# Editing a Nanobody Against 4a-Hydroxytetrahydrobiopterin Dehydratase

The target was 4a-hydroxytetrahydrobiopterin dehydratase from an unclassified *Streptomyces*, and the binder was a nanobody. Residues are numbered sequentially along each chain.

Target sequence: MPSEPLSQKEIEDRLRELPGWSFEDDRIHRTYRLGSHRAAGAFVAHVCVVQDELNHHSDLTLGYDTVRLAVNSHDAGGRVTEKDFALAERVQALAPAHGAH

Starting nanobody sequence: EVQLVESGGGVVQPGGSLRLSCAASGSISSENFMAWYRQAPGKQRELVALIDSDGDSNSADSVKGRFTISRVNAKDTVYLQMNSLRPEDTALYYCYMFSFGGGRILVYWGQGTLVTVSS

Backbone model:
């Protein structure tokens, strides 16, 4: 079932609990910096595992030592929903052990 | 293949302590993360603590300061020291491994060990 889109205020309230995440162009996004290209690759791979588990996938960009996620919900008309925040929260929980900041 | 076997769960009073252990066996890549997840009745499985092969770790905010993850690579074993236990810590605790060495991405789960914190 499609999730219901969040209001601007709801998005802003949820972002207060997710340092480093921002809202732009109907997507939430963050760029993580890693200590090496190999560390960035490992983080991307772990994020992919999480995304498959949730059956919810972001635009995921691997740079040399960065990983950027940008996500909204296509089944909610390209708007941000609780599914997008669930993904962001899962990724944020993994970041410190990977050295992602 | 990797197998994960948890132990150390049980019943404990609020404020008590438990130490969970998870022994990993099989073809273990040196490039891995080990973790503990938990699932309380009616709730989604959540990450409790994660540790890499170098011992760099983090814990969920809900358990920070009370739970400590550690590992002994020579034994392929990860531990969760749980102190100041609360009733909301009652859950099935799962050992987890994310392996990414050797050109493969593999995830392994244990079968879980039950922790009950009763008032």
């Amino acid at each position: 079932m499609p999730s219901e889109p969040l209001s601007q205020k709801e998005i802003e309230d949820r972002l207060r609990e997710l340092p480093g995440w921002s809202f732009e162009d109907d997507r939430i996004h963050r760029t993580y910096r890693l200590g090496s290209h190999r560390a960035a690759g490992a983080f991307v791979a772990h994020v992919c595992v999480v995304q498959d588990e949730l059956n919810h996938h972001s635009d995921l960009t691997l740079g040399y030592d960065t990983v950027r996620l940008a996500v909204n919900s296509h089944d909610a008309g390209g708007r941000v929903t609780e599914k997008d925040f669930a993904l962001a929260e899962r990724v944020q929980a993994l970041a410190p052990a990977h050295g992602a900041h | 293949e990797v197998q994960l076997v948890e132990s150390g769960g049980g019943v404990v009073q609020p404020g008590g302590s438990l130490r969970l252990s998870c022994a990993a066996s099989g073809s273990i890549s040196s490039e891995n993360f080990m973790a503990w997840y938990r699932q309380a009745p009616g709730k989604q499985r959540e990450l409790v603590a994660l540790i890499d092969s170098d011992g760099d770790s983090n814990s969920a905010d809900s358990v920070k300061g009370r739970f400590t993850i550690s590992r002994v690579n020579a034994k392929d074993t990860v531990y969760l020291q749980m102190n100041s236990l609360r009733p909301e810590d009652t859950a099935l605790y799962y050992c987890y491994m994310f392996s990414f060495g050797g050109g493969r991405i593999l995830v392994y789960w244990g079968q879980g060990t039950l922790v009950t914190v009763s008032s």

Every structure and every outcome described here was computed, not measured, so all statements about binding are predictions.

## Trial 1: N58D and F98T

The first trial edited the starting sequence at position 58 in CDR2 and position 98 in CDR3. The predicted effect of N58D with F98T was strongly unfavorable for binding, and the starting sequence remained the parent sequence. In the parent, the side chain of the binder's Asn58 hydrogen-bonded to the backbone of the target's Ala93 and Ala97 and rested on Pro96, while Phe98 packed against the target's Ala45, His46 and Val49. With both edits, the model settled on no reliable binding arrangement. A plausible reason is that Asp58 brought in a negative charge while Thr98 gave up a large aromatic surface, though the two effects cannot be separated.

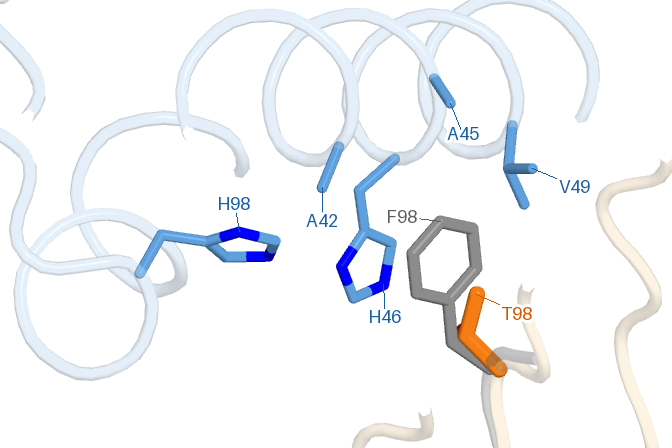
F98T near target residues Ala42, Ala45, His46, Val49 and His98, with the variant laid onto the earlier pose (old side chain gray, new one orange, target blue). Only one of the repeated predictions is pictured each time, with dashes for its possible hydrogen bonds; a bond that most other predictions lack is treated as absent in the text.

## Trial 2: S29P and D54Y

This trial edited position 29 in CDR1 and position 54 in CDR2. The interface with S29P and D54Y was predicted to be far more stable, and both edits were carried into a new parent sequence. Position 29 had no steady contact with the target before or after. Asp54 had none either, but Tyr54 packed against the target's Arg38. Nearby, the binder's Asp56 gained a salt bridge with Arg38 as Glu31 lost its own, and Phe100 gained contact with Cys48. The new aromatic surface against Arg38 probably helped, but S29P was never tested alone.

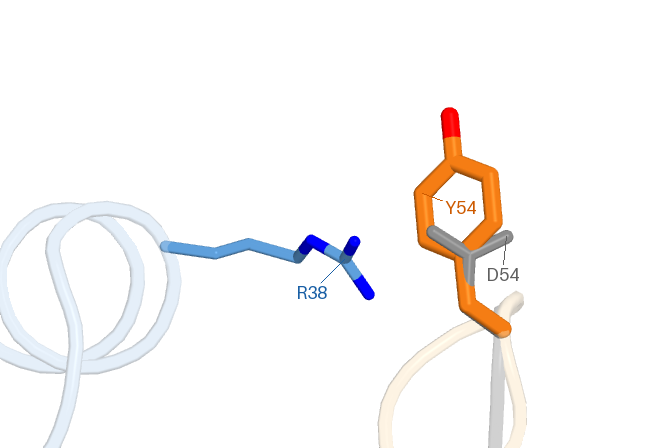
D54Y near target residue Arg38, with the old binder laid onto the new pose.

## Trial 3: Y54F and Y96I

The next edits fell at position 54 in CDR2 and position 96 in CDR3. Y54F and Y96I together can be thought of as a large predicted downgrade to binding, and the parent sequence stood. In the parent, Tyr54 packed on the target's Arg38 and Tyr96 hydrogen-bonded to His46. The variant gave no dependable pose, so its contacts cannot be read. Both edits removed a hydroxyl group, and Ile96 cannot form a side-chain hydrogen bond to His46, which may have contributed.

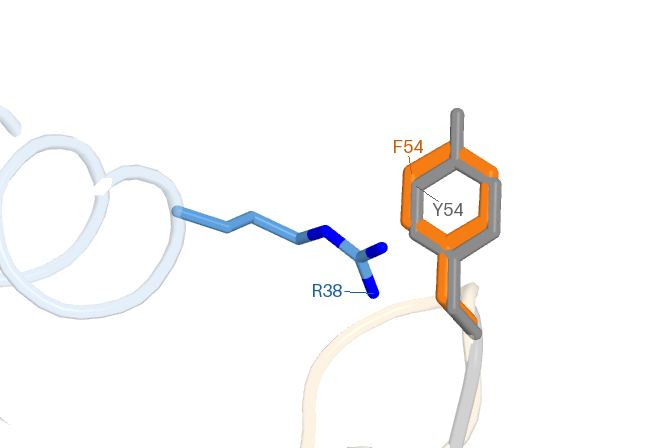
Y54F near target residue Arg38, with the variant laid onto the earlier pose.

## Trial 4: S57G and F98L

This trial edited position 57 in CDR2 and returned to position 98 in CDR3. Given S57G and F98L, the model would expect binding that was much improved, and both edits joined the parent sequence. Position 57 made no steady contact with the target in either form. Leu98 still packed on the target's Ala45 and His46 but gave up Val49. Elsewhere, Phe33 gained His46 and His98, and Leu50 gained Ala97. Against that, Asp56 lost its salt bridge with Arg38, Phe100 lost Cys48 and Ile105 lost Val49. This exchange of contacts does not by itself explain so large a gain, nor does it show which edit mattered more.

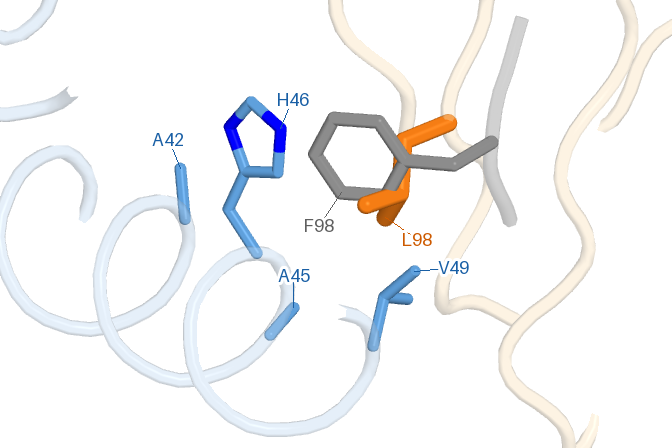
F98L near target residues Ala42, Ala45, His46 and Val49.

## Trial 5: E31K and L98F

Here position 31 in CDR1 was edited, and position 98 went back to phenylalanine. In this variant, the bond with the target was predicted to be weaker than in the parent sequence, which was kept. Glu31 had formed a salt bridge with the target's Arg38; Lys31 made no steady contact, as expected when two positive charges face each other. Phe98 regained Val49, Asp56 bridged to Arg38, and Asn58 hydrogen-bonded to the backbone of Pro96 and Ala97. Phe33 lost His46 and His98, however, and Leu50 lost Ala97.

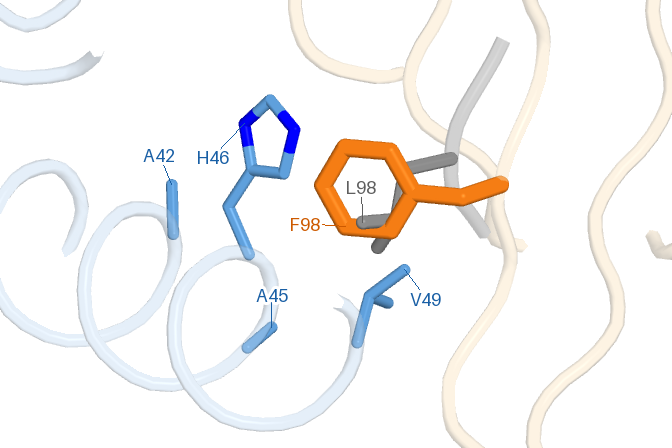
L98F near target residues Ala42, Ala45, His46 and Val49.

## Trial 6: Y54I and Y96K

Positions 54 and 96 were edited together again. The predicted effect of Y54I with Y96K was strongly unfavorable for binding, and the parent sequence did not change. Tyr54 had both hydrogen-bonded to and packed on the target's Arg38; Ile54 kept only the packing. Lys96 kept the hydrogen bond to His46 but not the packing that Tyr96 had provided. Phe33 also lost His46 and His98, while Ile105 gained Val49. The likeliest reason is that neither replacement could supply both polar contact and aromatic surface.

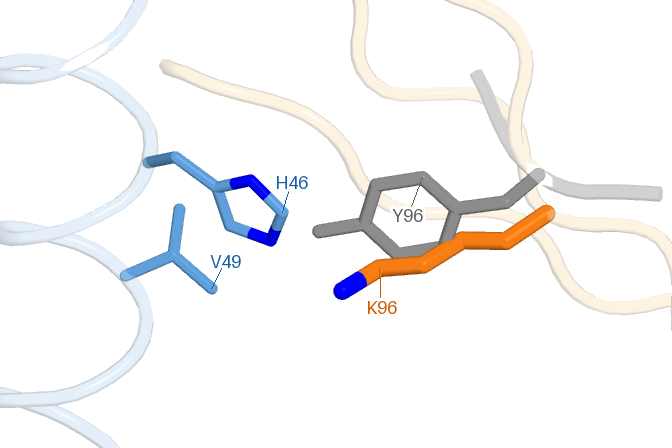
Y96K near target residues His46 and Val49.

## Trial 7: F100I and V107Y

Both edits lay in CDR3. The interface with F100I and V107Y was predicted to be less stable, so the parent sequence was retained. Phe100 had packed on the target's Ala42 and Ala45, and Ile100 reached only Ala45. Tyr107 still packed on Val49, as Val107 had. Phe33 lost His46 and His98. The smaller surface at position 100 may have contributed, but the larger residue at 107 cannot be ruled out.

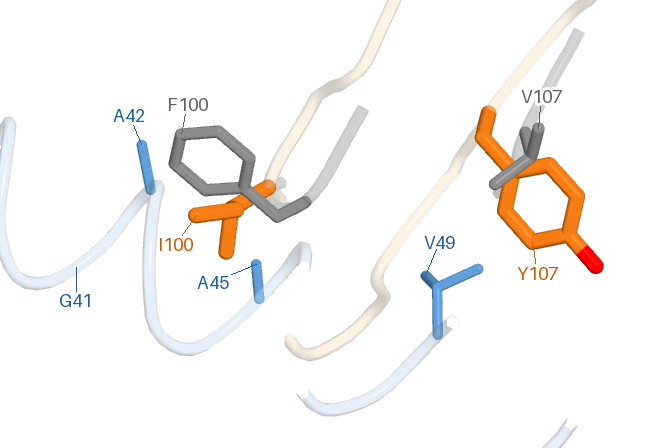
F100I and V107Y near target residues Gly41, Ala42, Ala45 and Val49.

## Trial 8: F33S and S59Q

This trial edited position 33 in CDR1 and position 59 in CDR2. F33S and S59Q can be thought of as a neutral pair of edits for predicted binding, and the parent sequence was kept. Phe33 had packed on the target's Ala42, His46 and His98, whereas Ser33 only grazed Ala42. Position 59 brushed Pro96 and Ala97 in both forms. Asn58 gained packing on His98 and Gly99, which may have offset part of the loss.

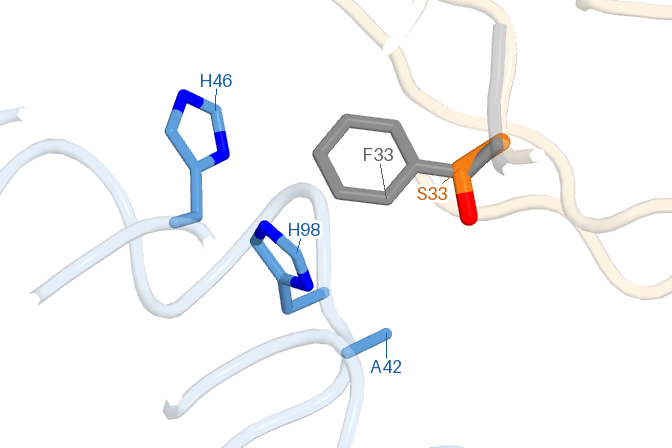
F33S near target residues Ala42, His46 and His98.

## Trial 9: L50V and Y96H

The edits were at position 50 in CDR2 and position 96 in CDR3. Given L50V and Y96H, the model would expect binding that was greatly diminished, and the parent sequence held. Leu50 had packed on the target's Ala97 and His98; the shorter Val50 kept only His98. His96 scarcely met His46, losing both the hydrogen bond and the packing of Tyr96. Phe33 lost His46 and His98 as well. Asp52 and Asp56 each gained a salt bridge with Arg38, yet these evidently did not compensate.

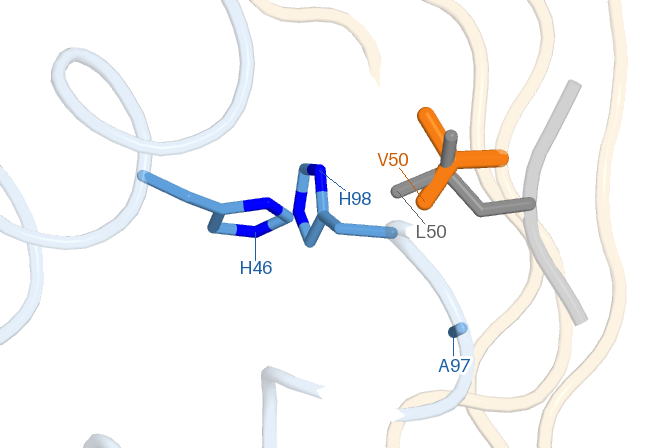
L50V near target residues His46, Ala97 and His98.

## Trial 10: F33Y and L98I

Position 33 in CDR1 and position 98 in CDR3 were edited together. In this variant, the bond with the target was predicted to be much weaker than in the parent sequence, which stayed in place. Tyr33 gained a side-chain hydrogen bond to the backbone of the target's Arg38 and kept Ala42, but lost His46 and His98. Ile98 touched Ala45 and His46, just as Leu98 had. Because Ser33 had lost similar contacts at little cost, the contacts leave this large drop unexplained.

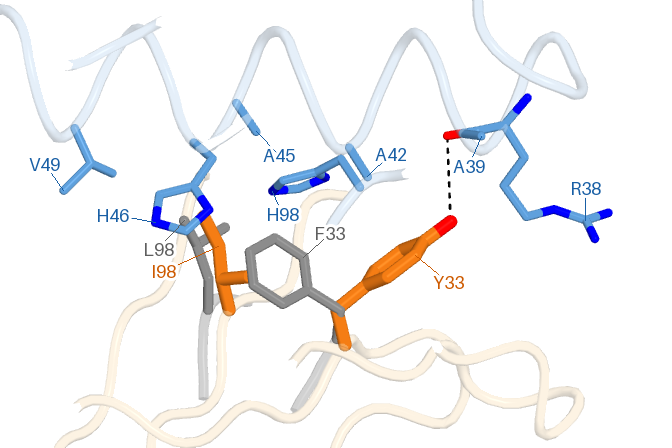
F33Y and L98I near target residues Arg38, Ala39, Ala42, Ala45, His46, Val49 and His98.

## Trial 11: F33M and S59T

Positions 33 and 59 were edited again. The predicted effect of F33M with S59T was neutral for binding, and the parent sequence was unchanged. Met33 kept the target's Ala42 and His98 but lost His46. Thr59, like Ser59, touched Pro96 and Ala97 only lightly. Methionine is also large and nonpolar, which may be why most of the contact survived.

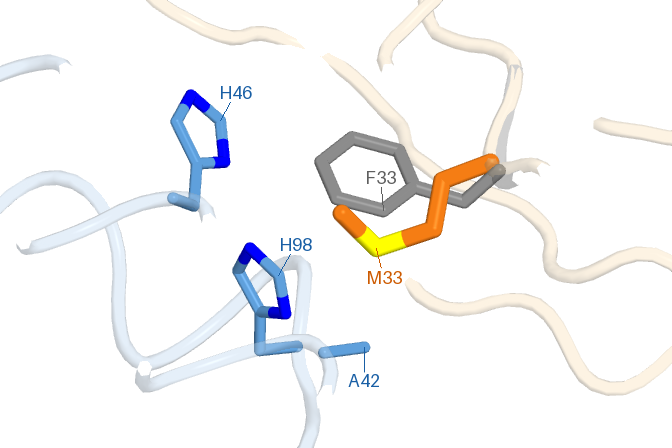
F33M near target residues Ala42, His46 and His98.

## Trial 12: E31I and L98F

This trial edited position 31 in CDR1 and again placed phenylalanine at position 98. The interface with E31I and L98F was predicted to be less stable, and the parent sequence remained. Ile31 has no charge, so the salt bridge to the target's Arg38 disappeared, a probable part of the cost. Phe98 added Val49 to Ala45 and His46, and Ile105 gained Val49 too, but Tyr96 lost its packing on His46.

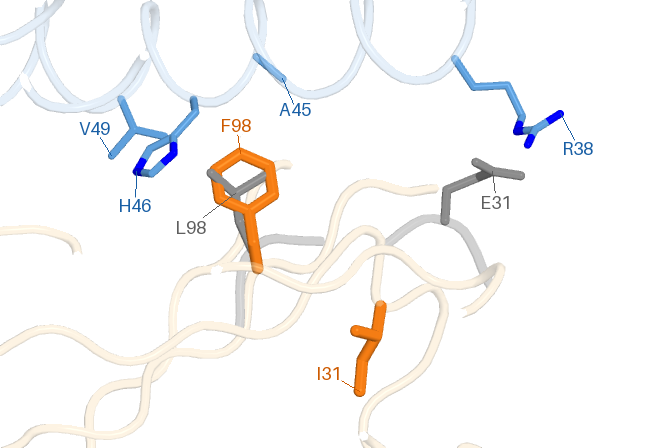
L98F and E31I near target residues Arg38, Ala45, His46 and Val49.

## Trial 13: N58L and L98N

Position 58 in CDR2 and position 98 in CDR3 were edited. N58L and L98N together can be thought of as a large predicted downgrade to binding, and the parent sequence was kept. Asn58 had packed on the target's Ala97, and Leu98 on Ala45 and His46. The model found no trustworthy placement for the variant. One likely factor is that Asn98 put a polar group where a nonpolar one had met Ala45.

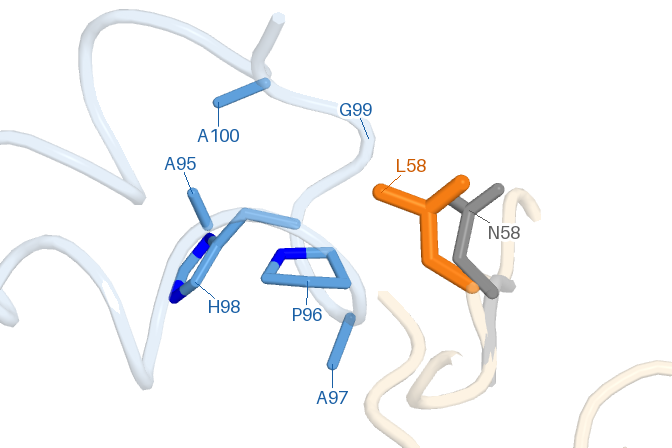
N58L near target residues Ala95, Pro96, Ala97, His98, Gly99 and Ala100, with the variant laid onto the earlier pose.

## Trial 14: F33L and I105L

The edits were at position 33 in CDR1 and position 105 in CDR3. Given F33L and I105L, the model would expect binding that was essentially unaltered, and the parent sequence stayed. Leu33 kept the target's Ala42 but lost His46 and His98. Leu105 held Ala45 and added Val49, while Phe100 lost Ala45. Both edits kept nonpolar side chains, which fits the small net effect.

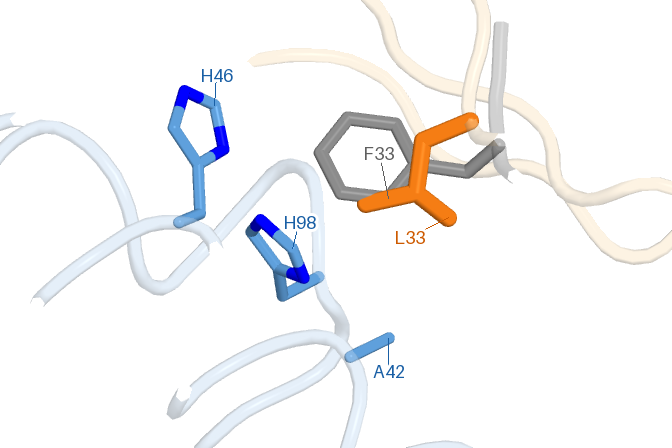
F33L near target residues Ala42, His46 and His98.

## Trial 15: F33Y and L98G

Tyrosine was placed at position 33 once more, this time with glycine at position 98. In this variant, the bond with the target was predicted to be much weaker than in the parent sequence, which was retained. Tyr33 packed only on the target's Ala42. Gly98, having no side chain beyond hydrogen, lost Ala45 and His46 entirely, a likely contributor. Phe100 gained contact with the target's Leu62.

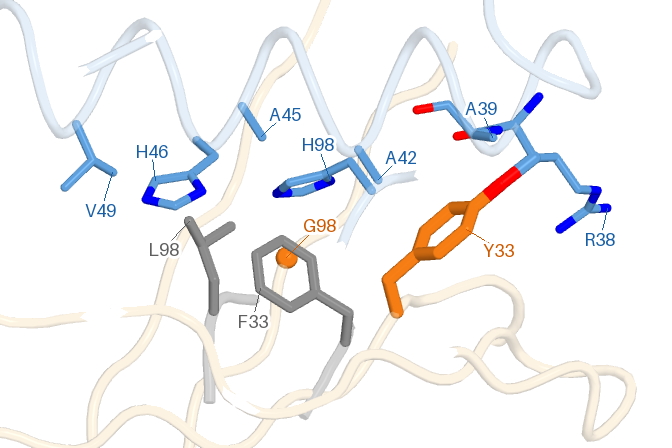
F33Y and L98G near target residues Arg38, Ala39, Ala42, Ala45, His46, Val49 and His98.

## Trial 16: F100Y and V107A

Both edits were in CDR3. The predicted effect of F100Y with V107A was neutral for binding, and the parent sequence did not change. Tyr100 packed on the target's Ala42 and Ala45, as Phe100 had, probably because it kept the aromatic ring. Ala107 lost contact with Val49, apparently at little cost in this pairing.

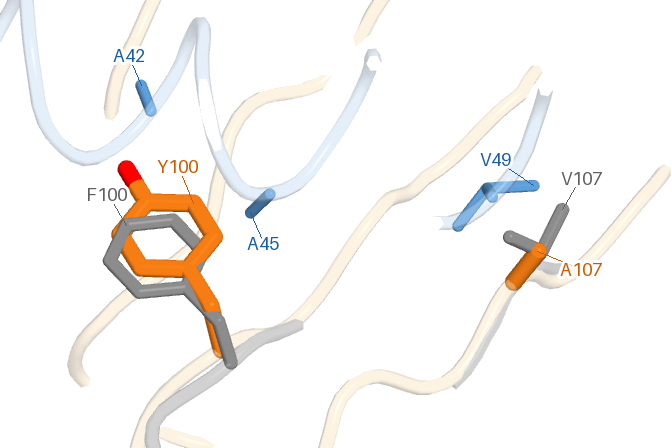
F100Y and V107A near target residues Ala42, Ala45 and Val49.

## Trial 17: L50Y and Y54L

Both edits were in CDR2. The interface with L50Y and Y54L was predicted to be far less stable, so the parent sequence held. Tyr50 kept the target's Ala97 and His98 and even added Ala42. Leu54 still packed on Arg38 but, with a nonpolar side chain, lost the hydrogen bond Tyr54 had made. That loss may explain part of the drop, though the bulk at position 50 could also have mattered.

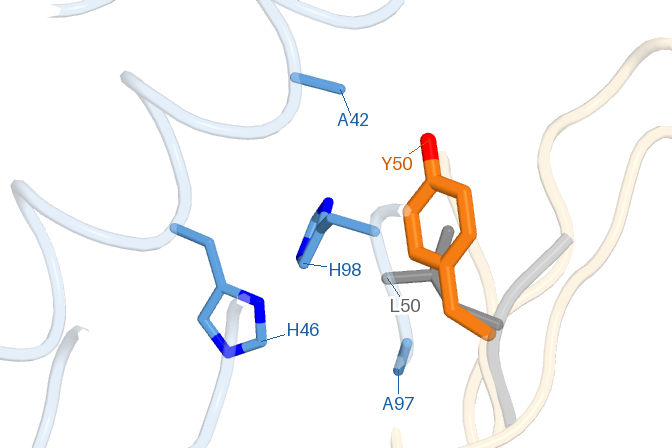
L50Y near target residues Ala42, His46, Ala97 and His98.

## Trial 18: N58Y and F100D

The edits were at position 58 in CDR2 and position 100 in CDR3. N58Y and F100D together can be thought of as a large predicted downgrade to binding, and the parent sequence was kept. Asn58 had packed on the target's Ala97, and Phe100 on Ala42 and Ala45. No convincing pose emerged for the variant. Asp100 would have set a charge against nonpolar alanines, a probable but unisolated cause.

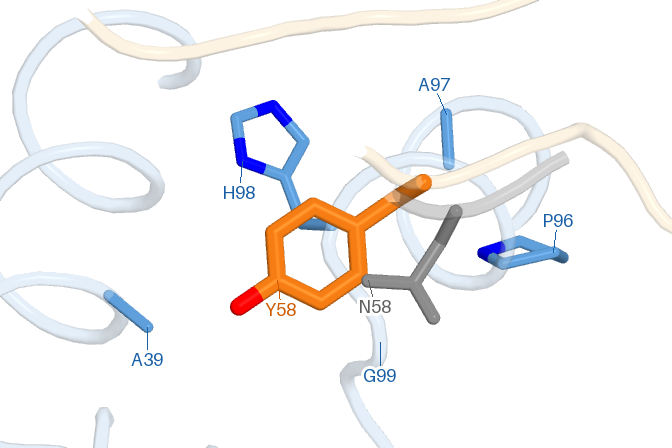
N58Y near target residues Ala39, Pro96, Ala97, His98 and Gly99.

## Trial 19: Y54L and L98S

The last trial edited position 54 in CDR2 and position 98 in CDR3. Given Y54L and L98S, the model would expect binding that was greatly diminished, and the parent sequence stood. The binder shifted on the target. Leu54 lost Arg38 altogether, and Ser98, small and polar, only skimmed Ala42 and Ala45. Glu31 and Phe33 gained packing on Arg38, and Phe33 also reached Ala39, but Phe33 lost His46 and His98, and Asp61 lost Pro96.

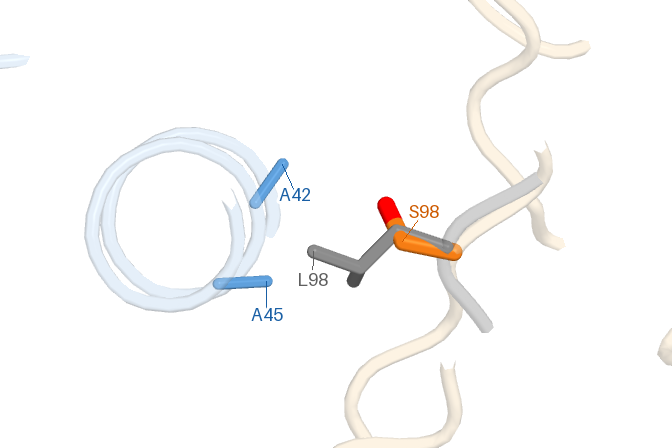
L98S near target residues Ala42 and Ala45, with the old binder laid onto the new pose.

## The final design

The best design overall was the parent sequence established in trial 4, carrying S29P, D54Y, S57G and F98L. It was predicted to bind far better than the starting sequence, with a confidently modelled interface.

Final nanobody sequence: EVQLVESGGGVVQPGGSLRLSCAASGSIPSENFMAWYRQAPGKQRELVALIDSYGDGNSADSVKGRFTISRVNAKDTVYLQMNSLRPEDTALYYCYMLSFGGGRILVYWGQGTLVTVSS

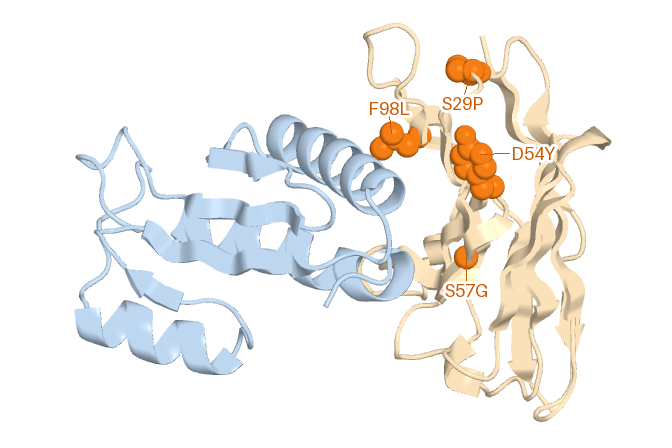
The whole final complex, with the target pale blue, the binder pale orange, and the side chains that differ from the start as orange spheres.

## What this target wants from a binder

The predictions favor a binder that answers three features of the target: the positive charge of Arg38, the polar ring of His46, and the small nonpolar surfaces around Ala42, Ala45, Val49 and Ala97. Because every trial paired two edits, these lessons describe patterns, not isolated effects.

For Arg38, the predictions favor Glu31 and Tyr54. Lysine and isoleucine at position 31 both lost the salt bridge and came out worse, each alongside L98F. Phenylalanine, isoleucine and leucine at position 54 all fared much worse, always with a second edit. For His46, they favor Tyr96, which offers a hydrogen bond and a ring together; isoleucine, lysine and histidine all accompanied large losses.

At position 98, leucine did best. Phenylalanine touched more of the target yet ranked lower, while isoleucine, threonine, serine, asparagine and glycine all appeared in much weaker variants. More contact was therefore not a reliable guide. Leu50 and Asn58 are also best left alone, since every replacement tried there coincided with a large loss.

Other positions seemed more forgiving. Position 33 accepted serine, methionine or leucine with little change, though tyrosine appeared only in much weaker pairs. Position 100 appears to want an aromatic ring: tyrosine was tolerated, whereas isoleucine and aspartate came with losses. Alanine at 107, leucine at 105, and glutamine or threonine at 59 were all neutral in their pairings.

What to avoid, on these predictions, is a positive charge facing Arg38, a polar or missing side chain at position 98, and a negative charge among the alanines near position 100.